The starting design is a 72-residue minibinder that lies against a PPC domain-containing protein (the target, which may be one domain of a longer chain) through its first and third helices. No binding has been measured for anything described here: the structures are computed models, and every effect on binding is a prediction.

Target sequence: MKRYSLVSPSLGPDMEWTRSGDDVFVRLDPGEEIHATLQLLADEIGFDAAAITSGIGRTRNSTYGYMDDNHRYHRVTLDGGSELVTLQGNLARRESGEAFTHLHATFSDDDLKPHAGHMFSATVHVVAEIHLRLLTEAIMTRCPLENSEFVALKFD

Starting binder sequence: MRIPLAEAKKRSMQIIRTAPTHAEKIAGLEELLARLEAQFDPDDPDAPQYEKVMAQIRRRIGIIQRKLAREQ

A model of the two together, with the target as the first chain:
């Protein structure tokens, strides 16, 4: 196992995906972060809009939370591993042209207690298996709001 | 002159966000695409990224063209 390093020099995704019509299924491998990998997938396949409809697997050091009434995010990190029980959200484009993912998730810890909210990051520990429904006839944009950490979804 | 890669990405989305009609969005994107095609240099280290940006613009033009057709 010395030929297989946990810290890859490329740090790129080893993800694999398949597509049937507008449905994409992607497998994420250990060490890949879910937001970053889905954003790379959008550039690899070449789409501007999608729904993330499901995701399951096992992640580590997952960070989730909520937005308060002052439009500020509050977040916590689950130390160590947890089951990814649900993953849902959407992909759109920033005004810069970069992909943007807005994701909510449910994690189950090793006591089988659920933890849910806005997902800021989650690194794959074992696997993540994610379905996307592409919106090939839509352009969706993420636009910053003044005095808010929320980035608004707009339709063009 | 030559449009840098980051600017090419930004201009495409800015045209979509700011042009007031589908027809004007298409016209702006077609002009941008033509400029990028004219400047394209296959020996540029960024050539693969420019090709991806041009492909994205072509796809976006197609989407907006179909939207315009539905309005008529």
């Amino acid at each position: 196992m010395k030929r297989y390093s946990l810290v890859s020099p490329s740090l790129g995704p080893d993800m694999e995906w398949t597509r049937s019509g507008d449905d994409v299924f992607v497998r994420l491998d250990p060490g890949e972060e879910i937001h970053a990998t889905l954003q790379l997938l959008a550039d690899e396949i070449g789409f501007d809009a999608a729904a993330i409809t499901s995701g399951i697997g096992r992640t580590r050091n997952s960070t989730y939370g909520y937005m308060d009434d002052n439009h500020r995010y509050h977040r916590v990190t689950l130390d160590g591993g947890s089951e990814l029980v649900t993953l849902q959200g959407n992909l759109a484009r920033r005004e810069s042209g970069e992909a943007f993912t807005h994701l909510h998730a449910t994690f189950s810890d090793d006591d089988l207690k659920p933890h849910a909210g806005h997902m800021f990051s989650a690194t794959v520990h074992v696997v993540a298996e994610i379905h996307l429904r592409l919106l090939t006839e839509a352009i969706m944009t993420r636009c910053p709001l003044e005095n808010s950490e929320f980035v608004a979804l707009k339709f063009d | 002159m030559r449009i840098p890669l980051a600017e090419a990405k930004k201009r495409s989305m800015q045209i979509i966000r700011t042009a007031p009609t589908h027809a004007e969005k298409i016209a702006g994107l077609e002009e941008l695409l033509a400029r990028l095609e004219a400047q394209f240099d296959p020996d540029d280290p960024d050539a693969p990224q420019y090709e991806k940006v041009m492909a994205q613009i072509r796809r976006r033009i197609g989407i907006i063209q179909r939207k315009l057709a539905r309005e008529q």

In the starting model, binder helix 1 contributes M13, which rests on target residues R93 and E95, I16, which meets I139 and D156, and R17, which lies along T141 and C143. Binder helix 3 supplies most of the charge. R59 and R60 both form salt bridges with target D48, although both also sit near target R93, a like charge. R59 hydrogen-bonds to the backbone of G46 as well. Further along the helix, I63 and I64 cover target I139, R66 pairs with E137, and K67 hydrogen-bonds to the backbone of D156. This design is the first template; a substitution is kept only when its trial replaces the template.

Trial 1 makes the substitution K67R, near the end of binder helix 3. In this model, K67R appears to leave the binder no better or worse at binding the target, and the template stands. K67 reaches the backbone of target D156; R67 keeps that hydrogen bond and adds one to the backbone of E137, while R17 loses its contact with C143. Both side chains are long, basic and able to hydrogen-bond, which probably explains the near-equivalence.

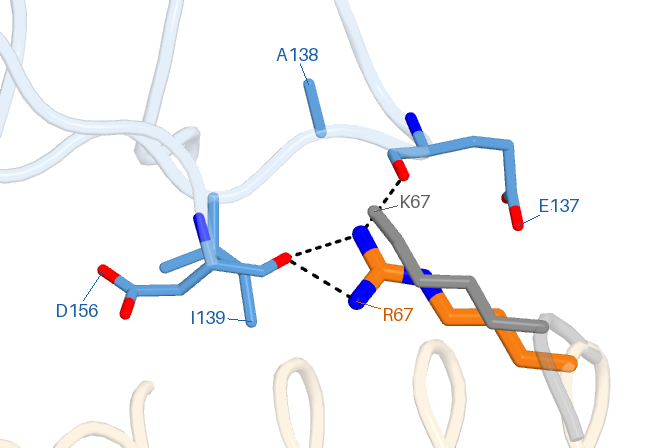
K67R beside target residues E137, A138, I139 and D156, with the old side chain in gray, the new one in orange and the target's residues in blue. The close-ups each come from a single predicted structure, whose polar contacts are dashed; the description keeps to bonds found in a majority of the models.

Trial 2 makes the substitution K67V at the same position. The binder with K67V is predicted to underperform the template by a large margin, and the change is dropped. The lysine's hydrogen bond to the backbone of target D156 has no replacement, and the model no longer places V67 against the target with any certainty. Valine's side chain is nonpolar and cannot hydrogen-bond, a likely part of the loss.

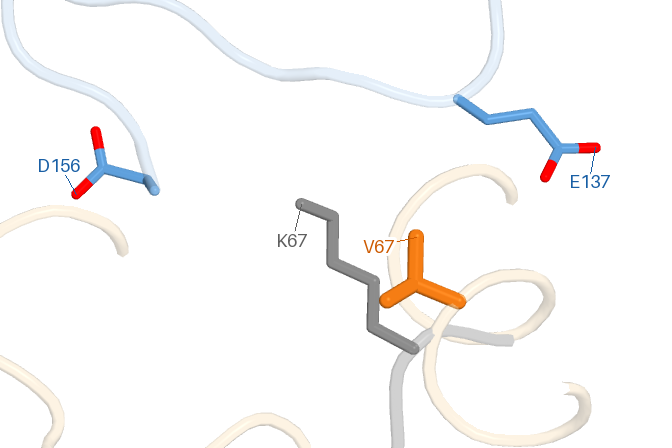
K67V beside target residues E137 and D156.

Trial 3 joins K10R, in binder helix 1, with E71D, at the far end of helix 3. Predicted binding to the target under K10R + E71D is preserved, with no meaningful change either way, so the template remains as it was. K10 only grazes target E95 and S96, whereas R10 rests on S96. Residue 71 has no steady target contact as either acid. Elsewhere, binder K52 gains a salt bridge with target E44. Both substitutions conserve charge, which fits the flat result.

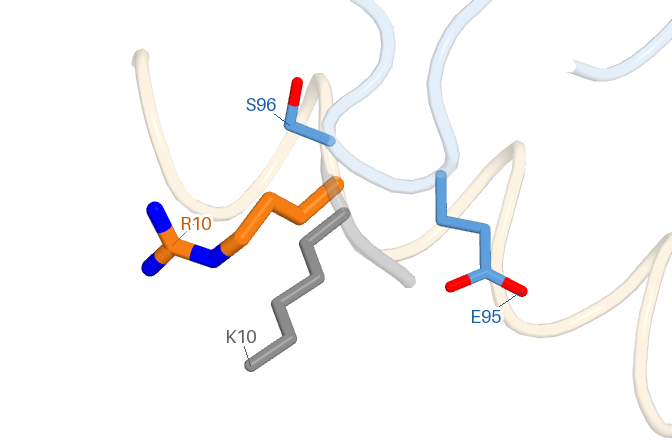
K10R beside target residues E95 and S96.

Trial 4 makes the substitution K10R alone. With K10R in this binder, predicted binding to the target stays put, and the template is again retained. The contact change is the one seen before: a light touch on target E95 and S96 becomes packing against S96. One basic side chain replaces another, and the extra contact with S96 brings no predicted benefit.

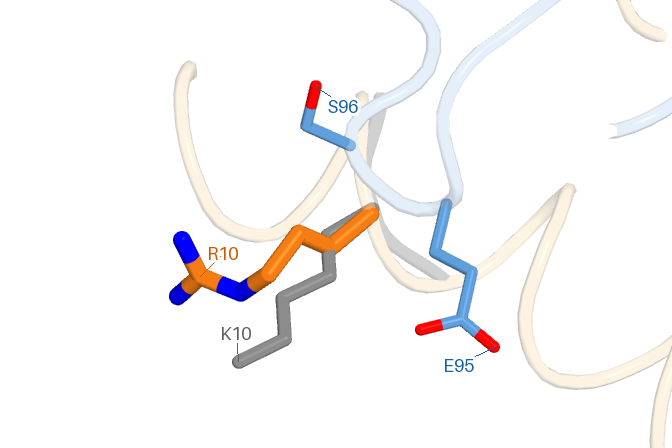
K10R, as a single substitution, beside target residues E95 and S96.

Trial 5 joins K9Q, in binder helix 1, with I63H, in helix 3. Carrying K9Q + I63H, the binder is expected to attach to the target much less firmly, and neither change is kept. K9 makes only slight contact with target S96 and G97, while I63 covers E137 and I139; the model places neither Q9 nor H63 reliably. Histidine is more polar than isoleucine and probably suits I139 less well, but the pairing leaves the contribution of each substitution unresolved.

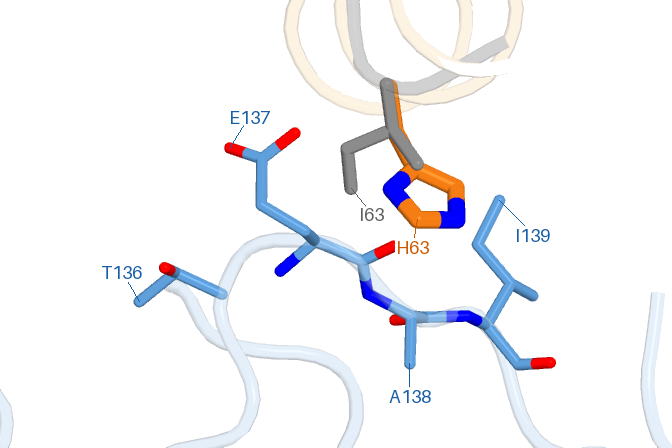
I63H, laid onto the earlier design's pose, beside target residues T136, E137, A138 and I139.

Trial 6 makes the substitution K67L. In this model, K67L appears to leave the binder far worse at binding the target, and the template is unchanged. The hydrogen bond from K67 to the backbone of target D156 goes, and L67 has no dependable placement. Leucine is larger than valine but equally unable to hydrogen-bond, so added nonpolar bulk does not seem to compensate for the missing polar group.

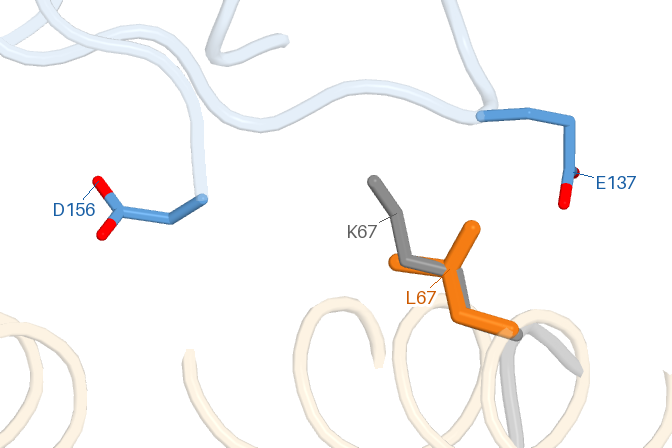
K67L, laid onto the earlier design's pose, beside target residues E137 and D156.

Trial 7 joins K9S and R17S, both in binder helix 1. The binder with K9S + R17S is predicted to underperform the template, a plain loss, and both changes are set aside. S9 gains a hydrogen bond to the backbone of target S96, but S17 gives up R17's packing on T141 and C143 and only brushes D156. M13 newly meets T141 and I63 meets T136, while R60 loses I139. The short serine probably cannot replace arginine's broad contact, though the trial does not separate the two substitutions.

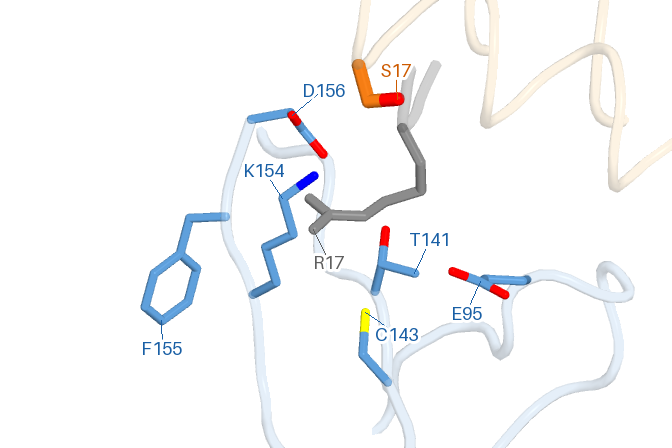
R17S beside target residues E95, T141, C143, K154, F155 and D156.

Trial 8 joins R66Y and K67P, neighbors in binder helix 3. Predicted binding to the target under R66Y + K67P is severely impaired, and the template carries on without them. R66 forms a salt bridge with target E137, and K67 holds the backbone of D156; neither Y66 nor P67 is confidently placed. Tyrosine is uncharged and cannot restore the salt bridge, and proline tends to disrupt helices, so either change could contribute.

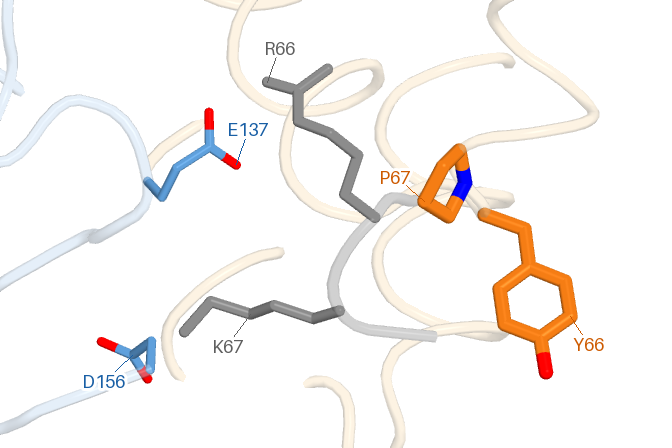
R66Y + K67P, laid onto the earlier design's pose, beside target residues E137 and D156.

Trial 9 joins Q56R and I63L, both in binder helix 3. With Q56R + I63L in this binder, predicted binding to the target goes down, clearly though not drastically, and the template is kept. Q56 lightly touches target D43 and R93, and I63 covers E137 and I139; the model is unsure where R56 and L63 sit. An arginine at 56 brings positive charge toward R93, a plausible cost, but I63L may matter too.

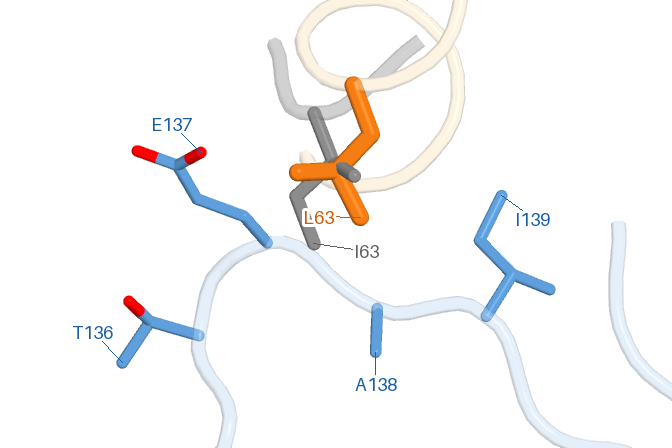
I63L beside target residues T136, E137, A138 and I139.

Trial 10 joins K10A, in binder helix 1, with K52E, in helix 3. Carrying K10A + K52E, the binder is expected to attach to the target more firmly, a plain gain, and both substitutions enter the template. A10 packs on target S96 and forms a backbone-to-backbone hydrogen bond with it, where K10 barely reached E95 and S96. K52 only skimmed E44; E52 packs on D43 despite the like charge. I16 loses I139, and K67 loses its hydrogen bond to D156. The small alanine may suit the close contact at S96, but the gain cannot be divided between the two changes.

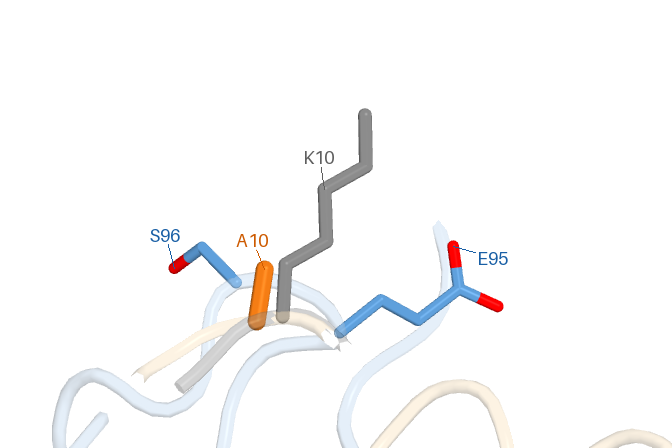
K10A beside target residues E95 and S96.

Trial 11 makes the substitution R59K in binder helix 3. In this model, R59K appears to leave the binder worse at binding the target, by a plain margin, and the template keeps R59. The arginine packs on target G46 and F47, hydrogen-bonds to the backbone of G46 and forms a salt bridge with D48. K59 merely grazes I45 and G46, although I16 regains I139. Lysine preserves the charge but has fewer hydrogen-bonding groups, so positive charge alone seems insufficient here.

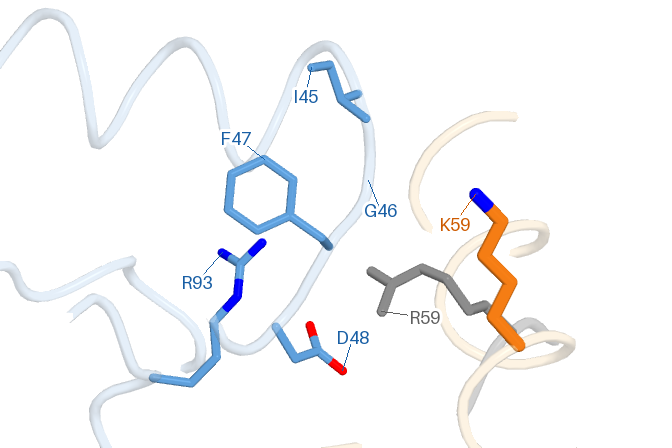
R59K beside target residues I45, G46, F47, D48 and R93.

Trial 12 joins K9R, in binder helix 1, with E52I, in helix 3. The binder with K9R + E52I is predicted to underperform the template, again by a plain margin, and both are discarded. R9 keeps the salt bridge that K9 makes with target E98 and adds packing on S96; I52 still packs on D43 but has no charge. Q56, R66 and K67 gain contacts with G97, E137 and D156 respectively, while A10 loses its hydrogen bond and packing at S96, and M13 loses R93. The lost contacts around A10 may outweigh the gains, but which substitution is responsible remains open.

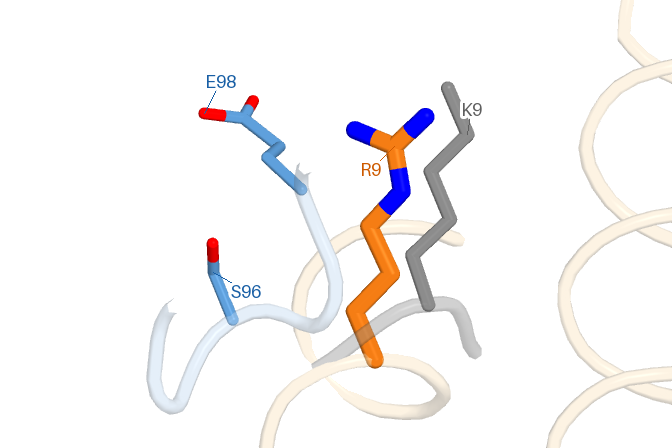
K9R beside target residues S96 and E98.

Trial 13 joins R59Y and R60Y in binder helix 3. Predicted binding to the target under R59Y + R60Y is severely impaired, and the template retains both arginines. Each forms a salt bridge with target D48, and R59 also holds the backbone of G46; neither tyrosine has a trustworthy position. Replacing two positive charges with neutral aromatic rings removes the attraction to D48, a probable cause, even though the arginines also lie near R93.

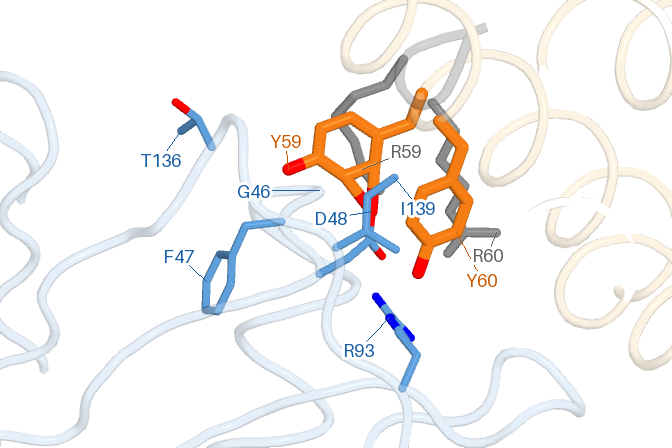
R59Y + R60Y beside target residues G46, F47, D48, R93, T136 and I139.

Trial 14 makes the substitution K9A in binder helix 1. With K9A in this binder, predicted binding to the target goes up by a large margin, and the substitution joins K10A and K52E in the template. K9's salt bridge with target E98 disappears, and A9 packs on S96 instead. A10's backbone hydrogen bond moves from S96 to E95, and A10 no longer packs on S96; M13 leaves R93 and gains T141 and D156. A small, neutral side chain may fit better beside S96, though the contacts do not fully account for so large a gain.

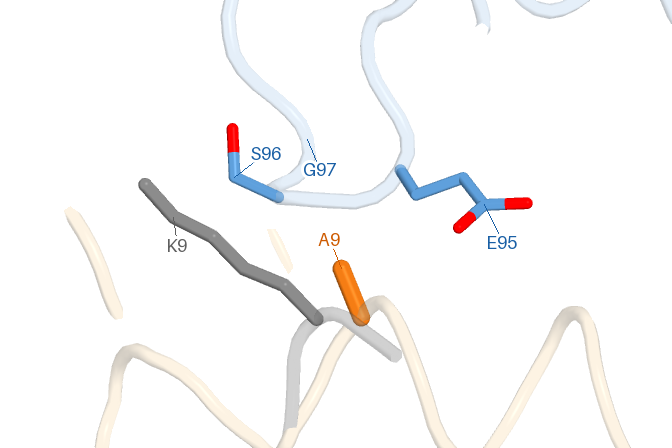
K9A, with the old binder laid onto the new pose, beside target residues E95, S96 and G97.

Trial 15 joins Q49E and E52R, both in binder helix 3. Carrying Q49E + E52R, the binder is expected to attach to the target far less firmly, and the template is unaltered. Residue 49 has no steady target contact before or after. In this template E52 packs on target D43 and forms a salt bridge with R93, while lying near the acids D43 and D48; R52 only skims Y4 and D43. A10 loses its hydrogen bond to E95, and M13 exchanges I139 and D156 for E95. Reversing the charge at 52 sets it against R93, a likely contributor, although Q49E is not tested separately.

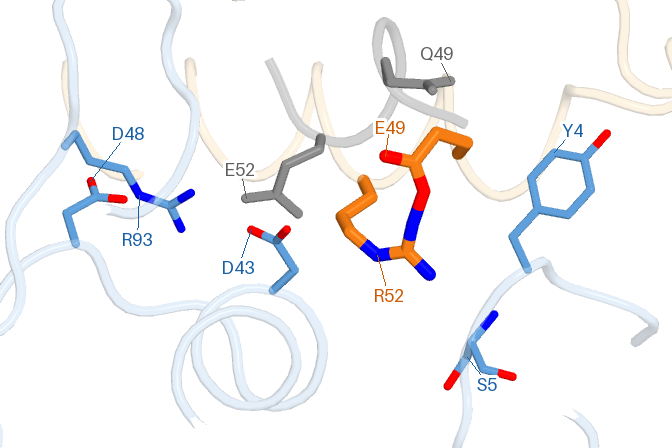
Q49E + E52R beside target residues Y4, S5, D43, D48 and R93.

Trial 16 makes the substitution R17N in binder helix 1. In this model, R17N appears to leave the binder far worse at binding the target, and R17 stays in the template. The arginine forms salt bridges with target E95 and D156, hydrogen-bonds to T141 and packs on K154 despite the like charge. N17 barely meets E95. A10 also loses its hydrogen bond to E95, and M13 again gives up I139 and D156 for E95. Asparagine is shorter and uncharged, so it probably cannot hold the two acids.

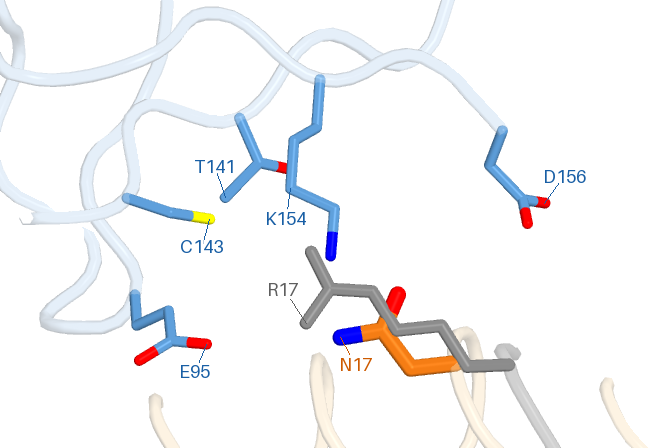
R17N beside target residues E95, T141, C143, K154 and D156.

The best design overall is the template from trial 14, carrying K9A, K10A and K52E, and its predicted binding is far stronger than that of the start.

Final binder sequence: MRIPLAEAAARSMQIIRTAPTHAEKIAGLEELLARLEAQFDPDDPDAPQYEEVMAQIRRRIGIIQRKLAREQ

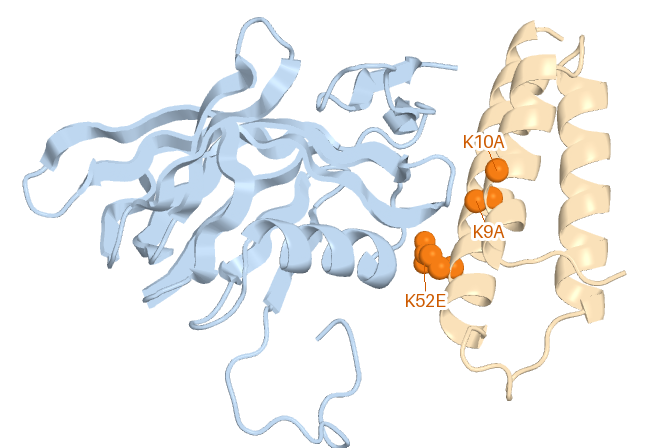
The whole final complex, with the target in pale blue, the binder in pale orange, and the side chains that differ from the start, K9A, K10A and K52E, as orange spheres.

Taken together, the predictions favor a binder that sets small residues, a few nonpolar side chains and well-placed charges against this target. On binder helix 1, alanine suits position 9, beside target S96, better than lysine. Alanine at 10 is also favored, but only in company with K52E; exchanging lysine for arginine there changes nothing. M13 and I16 supply nonpolar contact near I139, T141 and D156, though neither was varied. Position 17 calls for arginine, which can answer E95 and D156; asparagine is a large predicted loss, and serine a loss alongside K9S.

On binder helix 3, position 59 favors arginine specifically, facing G46 and D48, since even lysine weakens predicted binding. Glutamate at 52 can pair with R93, and the trials replacing it with isoleucine or arginine both fare worse, each with a second substitution present. Isoleucine at 63, against E137 and I139, and arginine at 66, against E137, look worth keeping, but their replacements were never tested alone. Q56 meets R93 and G97 in the final model, and a positive charge there is best treated with caution. Position 67 tolerates lysine or arginine but not valine or leucine in the starting background, although its contact with D156 is absent from the final interface. The changes to avoid are therefore those that strip charge from 17 or 59, place nonpolar residues at 67, or put bulk back at position 9.